The target is an HPt (histidine phosphotransfer) domain-containing protein from Alteromonadaceae. Its site is a mostly helical surface where leucines and small residues lie among charged side chains.

Target sequence: MVLDKQEALDRLGGNIDLLKMLVTKFVGDYQAIPQDINQFLAAGNTEEALRYVHSIKGAAANLGMHDLMQSAKVCEDNIRANNSLTDSEISELDNAYQAVVSASQQL

Starting minibinder, 87 residues: SEEERKELDELAEKLKEAFIKYKKSGGKKEFLNEMIFYLRKIKKFVKDEDSAKVIEKGLKEKKGIYVIQAAYVVFAFYGGGDYEDLQ

Predicted complex (target, then binder):
């Protein structure tokens, strides 16, 4: 699922205002995924790129964003294996993020 | 700073561990108190006013639901770690 609202809401004890706040902040924090990842990789900063996608994975999991979580997990695994990401892998992550942005407008 | 980021990551991981113990125990107060301990230390690093209010409510009320809500603010924004197991 792109955004499982009920799952995320259940974790928060039904606090819809908190869910909206958390999703809004997440959307703002990750608005520049290709730019941020490419900046880390171009600087040779593999550890920061890994931390970046790991943080996306963790936040997405907690907010019911399962498709985005899975895309971030793929990126995390590929950075660990290859010390880099391809443009296609970065684009797939950003596409999953953009789907979350669209879904978040219905909260 | 990098040092603050590492400290926050470590505290967030400890908070996660305490929350897992809290859930597995069926809500034992000793693990809730452990969560409160780490949330108090994490609060120093929280710059967003809305996030700080949620965390402060958890620390003041010390009731399971508000402490859990405070923990999820941290998990969503303020630390690294693997949060997949928080179900």
């Amino acid at each position: 699922m792109v955004l499982d609202k009920q799952e995320a809401l259940d974790r928060l004890g039904g606090n819809i205002d908190l869910l909206k706040m958390l999703v809004t902040k997440f959307v703002g924090d990750y608005q520049a995924i290709p730019q941020d990842i490419n900046q880390f990789l171009a600087a040779g900063n593999t550890e920061e790129a890994l931390r970046y996608v790991h943080s996306i994975k963790g936040a997405a999991a907690n907010l019911g964003m399962h498709d985005l979580m899975q895309s971030a997990k793929v990126c995390e695994d590929n950075i660990r294996a290859n010390n880099s990401l391809t443009d296609s892998e970065i684009s797939e992550l950003d596409n999953a993020y953009q789907a979350v942005v669209s879904a978040s407008q219905q909260l | 700073s990098e040092e603050e980021r590492k400290e926050l990551d470590e505290l967030a991981e400890k908070l996660k561990e305490a929350f897992i113990k809290y859930k597995k125990s069926g809500g034992k107060k000793e693990f809730l108190n452990e969560m409160i301990f780490y949330l108090r230390k994490i609060k120093k690093f929280v710059k967003d006013e809305d996030s700080a209010k949620v965390i402060e409510k958890g620390l003041k009320e010390k009731k399971g639901i508000y402490v859990i809500q405070a923990a999820y603010v941290v998990f969503a924004f303020y630390g690294g770690g693997d949060y997949e197991d928080l179900q």

All structures here are computed models, and the binding outcomes are predictions drawn from them, not measurements. Each design mutates the best binder so far, the incumbent. Target residues are always labelled as such; all others are the binder's.

Initially, the binder's fourth helix lays Tyr72 against target Arg11, Leu12 and Asn62, and Phe77 against target Leu22, Lys25 and Phe26. Its first helix meets target Arg51, and its C-terminal loop runs past target His54 and Lys57.

The first design, with glutamine in place of Glu17, alanine in place of Gly58 and asparagine in place of Gly80, is predicted to bind more tightly than the start. Helical positions 17 and 58 make no steady target contact before or after. In the loop, Gly80 only grazes target His54, whereas Asn80 hydrogen-bonds to it through the backbone, bonds to target Ser55 and rests against target Arg51. That makes Asn80 the likeliest contributor, though it isn't tested alone. Asp48 and Asp82 also gain salt bridges to target Lys25 and Lys57, respectively. All three mutations carry forward.

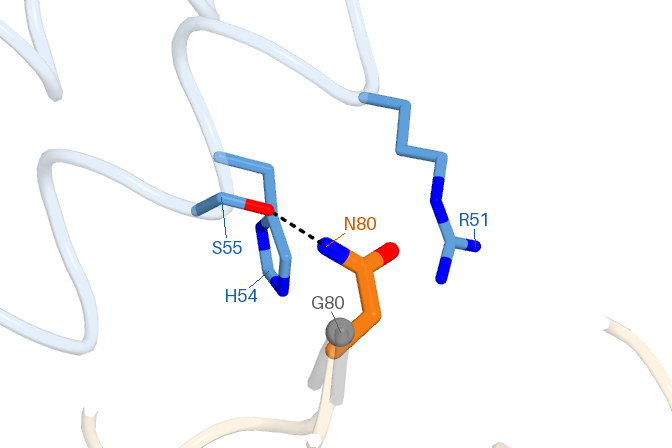
Asparagine (orange) in place of Gly80 (gray), with target Arg51, His54 and Ser55 in blue. In every panel, a dashed line is a polar contact in that particular model; only those that persist from model to model count as bonds in the text.

Leucine in place of Ile65 and asparagine in place of Glu84 send predicted affinity down. Either side chain at 65, in the fourth helix, just brushes target Leu12 and Gly13. The clearer change is in the loop, where neutral Asn84 gives up Glu84's salt bridge to target Lys57.

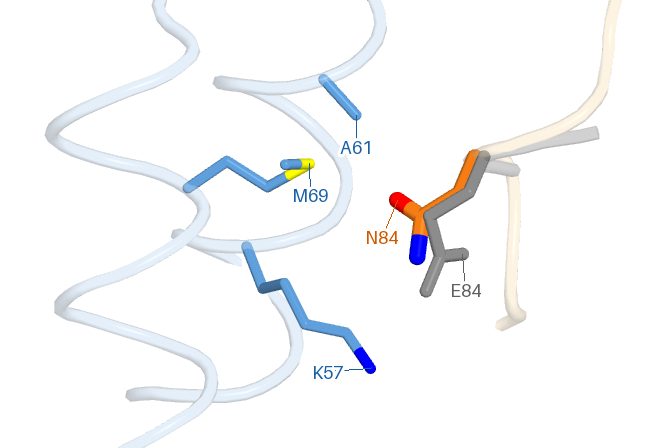
Asparagine in place of Glu84, with target Lys57, Ala61 and Met69.

With aspartate in place of Asn80 and leucine in place of Gly81, modelled binding comes out weaker than the incumbent's. Asp80 gains a salt bridge to target Arg51 but loses the bond to target Ser55, while Leu81 keeps the backbone bond to target His54. The lost bond may matter, or the loop may need glycine's flexibility.

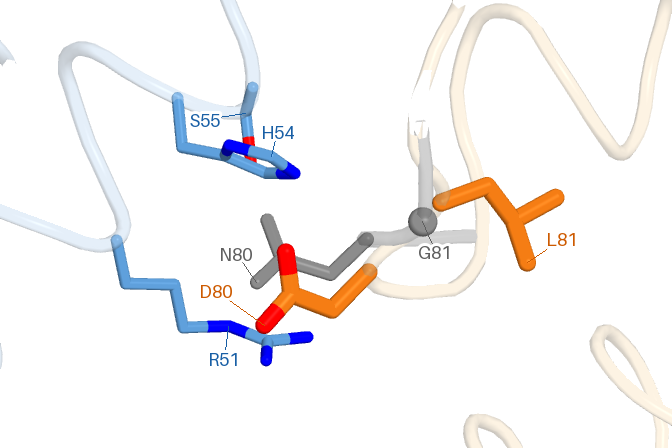
Aspartate in place of Asn80 and leucine in place of Gly81, with target Arg51, His54 and Ser55.

Here's the takeaway for phenylalanine in place of Asp50 and threonine in place of Asp82: predicted binding deteriorates sharply. On the third helix, Phe50 extends aspartate's contact with target Met21 to target Leu18 and Leu22. But Thr82 loses the salt bridge to target Lys57, and Gln69 and Gly81 each lose a hydrogen bond. The added hydrophobic contact apparently cannot compensate.

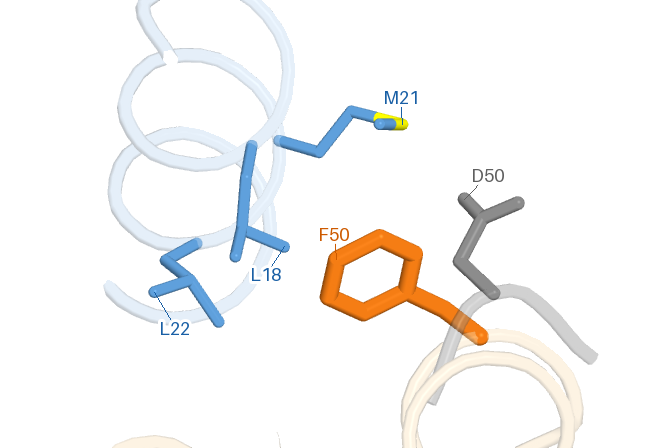
Phenylalanine in place of Asp50, with target Leu18, Met21 and Leu22.

The design with glutamate in place of Arg5 and asparagine in place of Ile65 is expected to bind less tightly than the incumbent. Arg5, on the first helix, forms a salt bridge with target Glu48, so reversing its charge probably turns attraction into repulsion. Asn65 also loses isoleucine's light touch on the target.

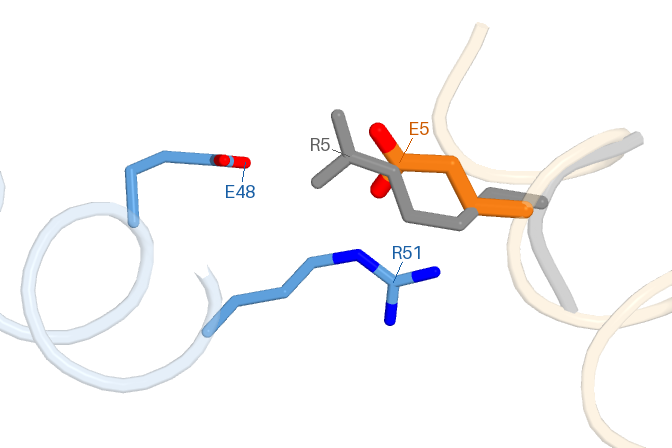
Glutamate in place of Arg5, with target Glu48 and Arg51.

For lysine in place of Arg5 and methionine in place of Ile68, computed affinity goes down. Lysine keeps the bridge to target Glu48 but not arginine's packing against target Arg51, hinting that charge alone is insufficient. Met68, in the fourth helix, loses a faint contact with target Arg11 and could share the blame.

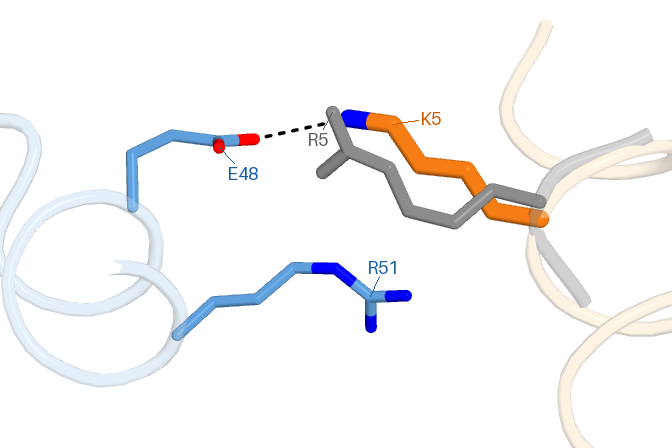
Lysine in place of Arg5, with target Glu48 and Arg51.

With tryptophan in place of Arg5 and tyrosine in place of Asp82, predicted binding comes out far weaker. Tryptophan still lies against target Arg51, but neither aromatic can replace the salt bridges to target Glu48 and Lys57. Losing both plausibly explains the large drop.

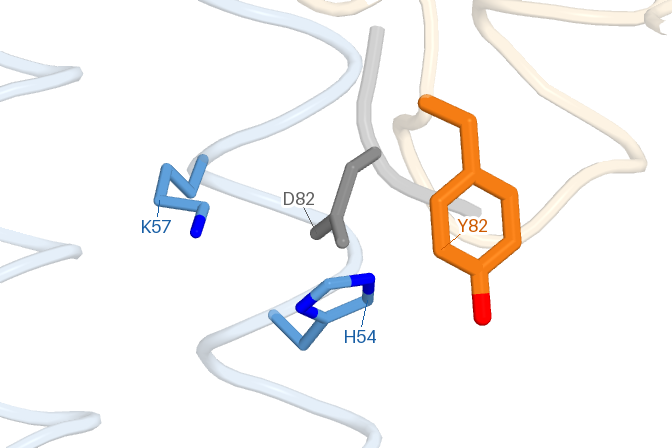
Tyrosine in place of Asp82, with target His54 and Lys57.

The upshot of leucine in place of Ala76 and lysine in place of Glu84 is that modelled binding worsens. From the fourth helix, Ala76 scarcely reaches target Ala59 and Asn62; leucine packs against both, plus target Leu22 and Leu63. Lys84, however, forfeits the bridge to target Lys57, which could mask any benefit at 76.

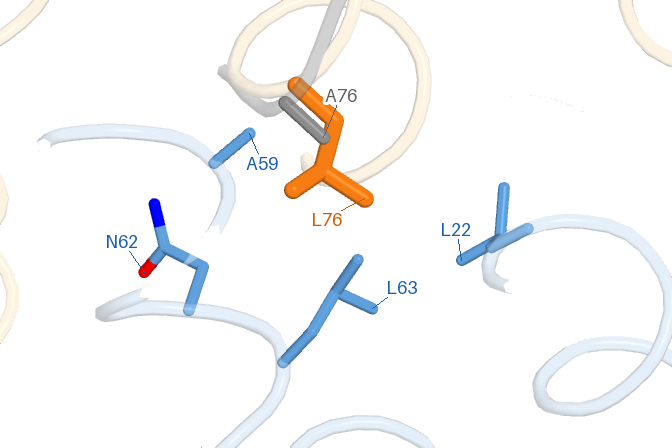
Leucine in place of Ala76, with target Leu22, Ala59, Asn62 and Leu63.

A design with glutamate in place of Lys29, valine in place of Ile65 and asparagine in place of Glu84 is predicted to bind less tightly. Position 29, on the second helix, has no steady target contact either way, and the shorter Val65 slips out of reach. Asn84 again removes the bridge to target Lys57, the likeliest cost.

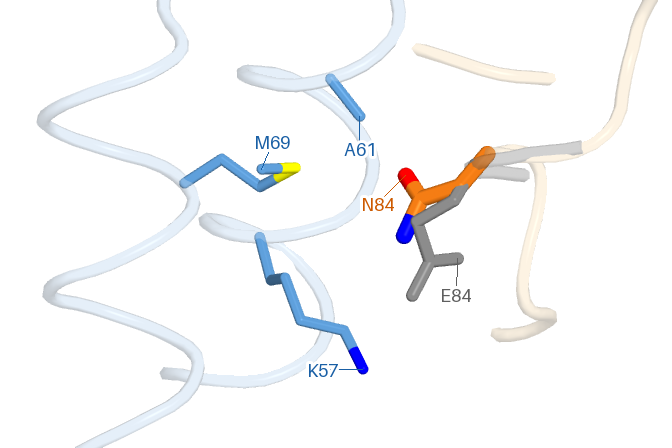
Asparagine in place of Glu84, with target Lys57, Ala61 and Met69.

Leucine in place of Val54, aspartate in place of Asn80 and aspartate in place of Glu84 take predicted affinity far down. Leu54, on the third helix, packs more closely against target Leu18. Asp80 retains contact with target His54 but loses target Arg51 and Ser55. Asp84 keeps glutamate's charge yet misses target Lys57, suggesting that length matters too.

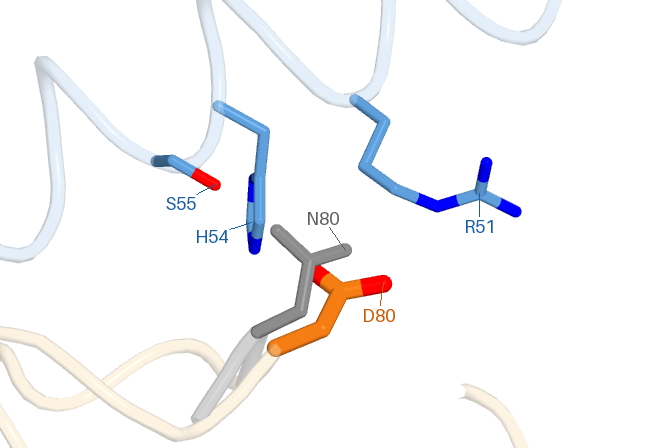
Aspartate in place of Asn80, with target Arg51, His54 and Ser55.

With methionine in place of Arg5, arginine in place of Tyr83 and phenylalanine in place of Leu86, computed binding comes out much weaker. Met5 cannot form the bridge to target Glu48. Where Tyr83 skims target Gly58 and Asn62, Arg83 pairs with target Glu7 but sits near target Arg11, which may repel it. Loop position 86 remains marginal.

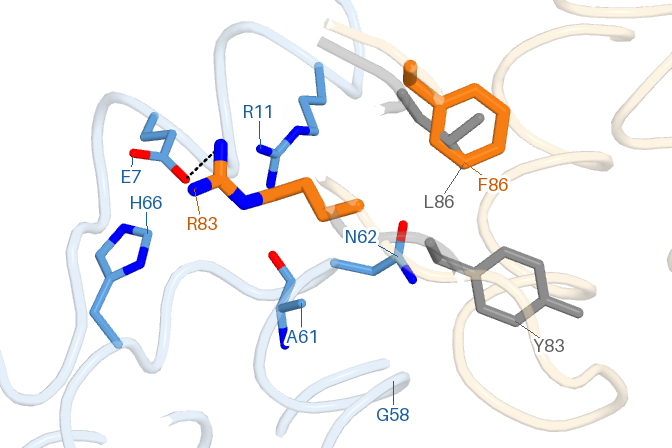
Arginine in place of Tyr83 and phenylalanine in place of Leu86, with target Glu7, Arg11, Gly58 and Asn62.

The takeaway for isoleucine in place of both Ala76 and Leu86 is that predicted binding improves. Ile76 packs against target Ala59, Asn62 and Leu63, apparently filling space that alanine leaves open, this time with Glu84 retained. Ile86 loses leucine's glancing contact with target Asn62, so 76 is the more plausible source of the gain. Both mutations join the incumbent.

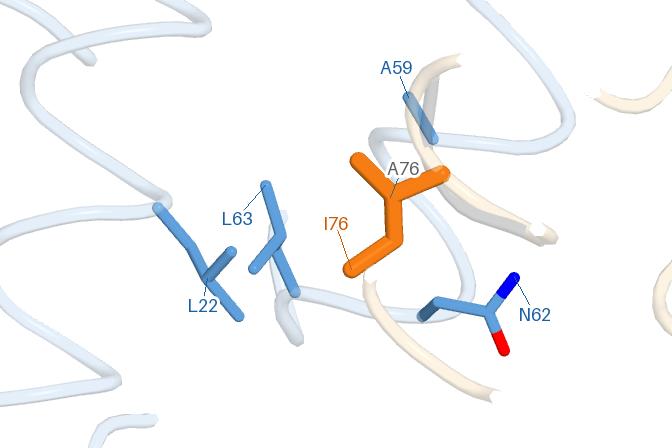
Isoleucine in place of Ala76, with target Leu22, Ala59, Asn62 and Leu63.

The design with methionine in place of Ile76 and glutamine in place of Ile86 is expected to bind far less tightly. Methionine keeps isoleucine's partners and adds target Leu22, position 86 stays disengaged, and Tyr83 loses its packing against target Gly58. The contacts don't explain so large a fall, though flexible methionine may be costlier to hold in place.

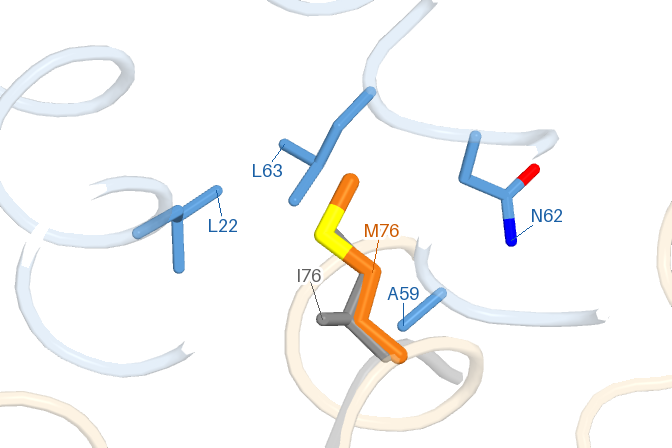
Methionine in place of Ile76, with target Leu22, Ala59, Asn62 and Leu63.

For alanine in place of Lys28 and phenylalanine in place of Gly79, predicted affinity goes up. Neither loop position has a steady target contact beforehand, and afterwards Phe79 merely grazes target Ser55. The effect may be indirect: neighbouring Asn80 adds a hydrogen bond to the backbone of target Arg51 and packs against target His54, while Val54 settles onto target Leu18. Both mutations are kept.

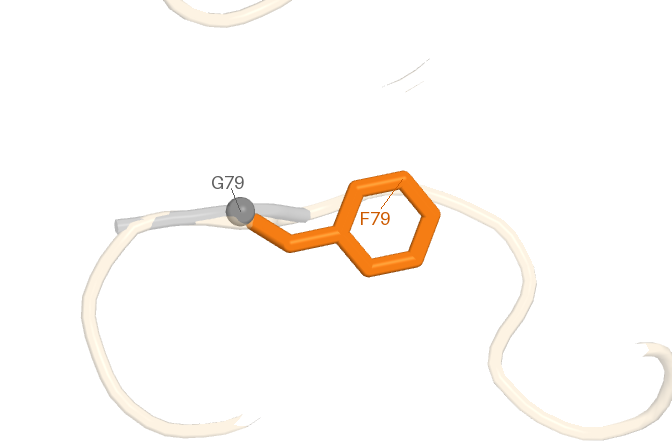
Phenylalanine in place of Gly79, with no target residue close enough to draw.

With leucine in place of Phe75, isoleucine in place of Asn80 and glutamine in place of Tyr83, modelled binding comes out weaker. Position 75 only brushes target Asn62 either way. Nonpolar Ile80 cannot make asparagine's hydrogen bonds to target Arg51 and Ser55, a likely cost. Gln83 trades packing against target His54 for a bond to target Asn62.

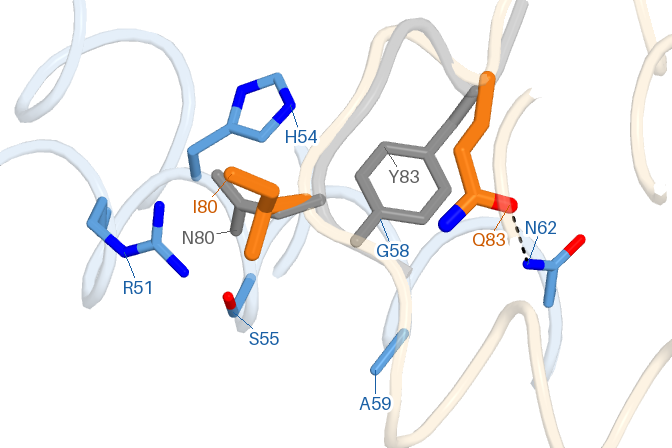
Isoleucine in place of Asn80 and glutamine in place of Tyr83, with target Arg51, His54, Ser55 and Asn62.

Here's the result for phenylalanine in place of Tyr72 and tyrosine in place of Phe77: predicted binding deteriorates. Both rings keep their packing partners, and Tyr77 even adds hydrogen bonds to the backbone of target Leu22 and Phe26. The contacts offer no clear cause; perhaps burying that hydroxyl costs more than its bonds repay.

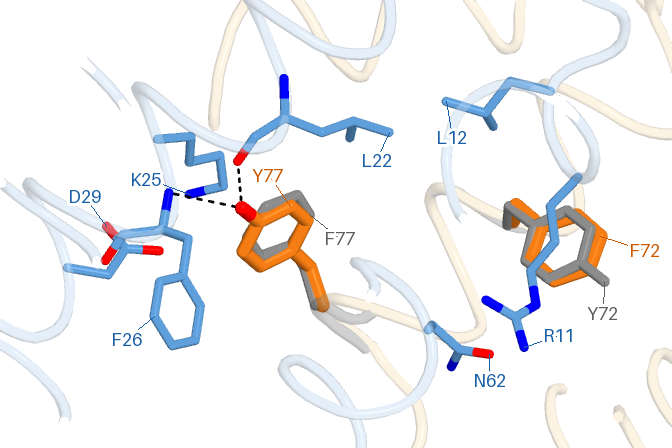
Phenylalanine in place of Tyr72 and tyrosine in place of Phe77, with target Arg11, Leu12, Leu22 and Phe26.

The design with tyrosine in place of Phe77 and histidine in place of Asn80 is predicted to bind less tightly. Tyr77 makes the same added bonds. His80 still bonds to target Arg51, His54 and Ser55, but no longer to that arginine's backbone, and Asp48 loses its bridge to target Lys25. Suspicion of Tyr77 grows, though it is never isolated.

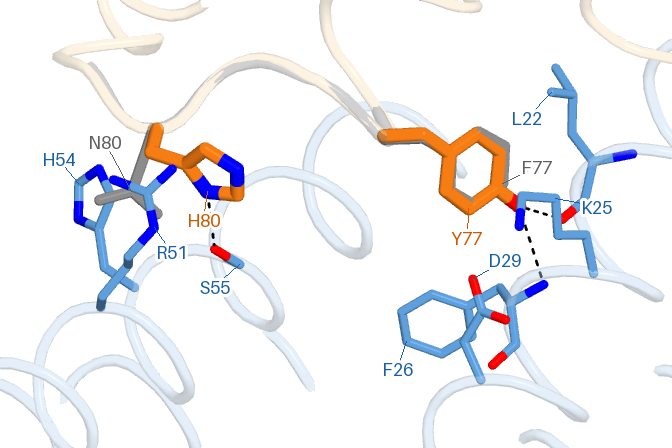
Tyrosine in place of Phe77 and histidine in place of Asn80, with target Leu22, Phe26, Arg51 and Ser55.

Valine in place of Asp48, phenylalanine in place of Tyr83 and glutamate in place of Gln87 bring computed affinity down. Loop residue 48 loses its bridge to target Lys25, and Phe83 exchanges target His54 for target Ala59. Glu87 replaces hydrogen bonds to target Arg11 and Asn62 with a salt bridge to the former. Arg5 also lets go of target Glu48 and Arg51, so several losses probably add up.

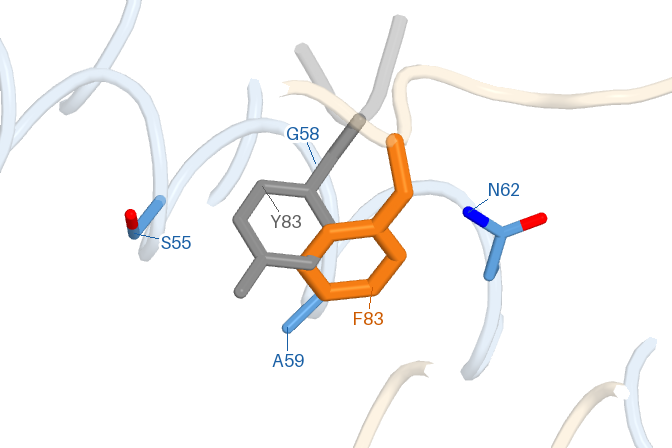
Phenylalanine in place of Tyr83, the old binder overlaid on the new pose, with target Ser55, Gly58, Ala59 and Asn62.

The best design overall is the fourteenth, carrying Gln17, Ala28, Ala58, Ile76, Phe79, Asn80 and Ile86. It is predicted to bind far better than the start, with a confidently modelled interface.

Final sequence: SEEERKELDELAEKLKQAFIKYKKSGGAKEFLNEMIFYLRKIKKFVKDEDSAKVIEKALKEKKGIYVIQAAYVVFIFYFNGDYEDIQ

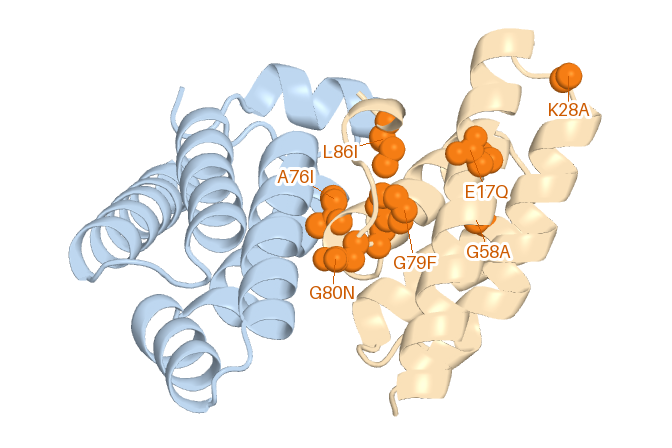
The final complex, target pale blue and binder pale orange, with side chains that differ from the start as orange spheres.

Against this target, the predictions favor a fourth helix with mostly hydrophobic packing: Tyr72 over target Leu12, branched Ile76 against target Ala59 and Leu63, and hydroxyl-free Phe77 against target Leu22 and Phe26. Neutral amides supply hydrogen bonds, Gln69 to target Leu12 and Asn15, and Asn80, flanked by Phe79 and Gly81, to target Arg51, His54 and Ser55. Tyr83 and Gln87 extend the loop's contact.

Around the edge they favor complementary charges: Arg5 for target Glu48, Asp9 for target Arg51 and Asp48 for target Lys25. Asp82 and Glu84 also look worth keeping, although their bridges to target Lys57 are not steady features of the final model. The mutations come in groups, so individual preferences remain inferences, but the predictions argue against replacing Arg5 or Asn80, putting methionine at 76 or tyrosine at 77, and giving up a salt bridge for extra bulk.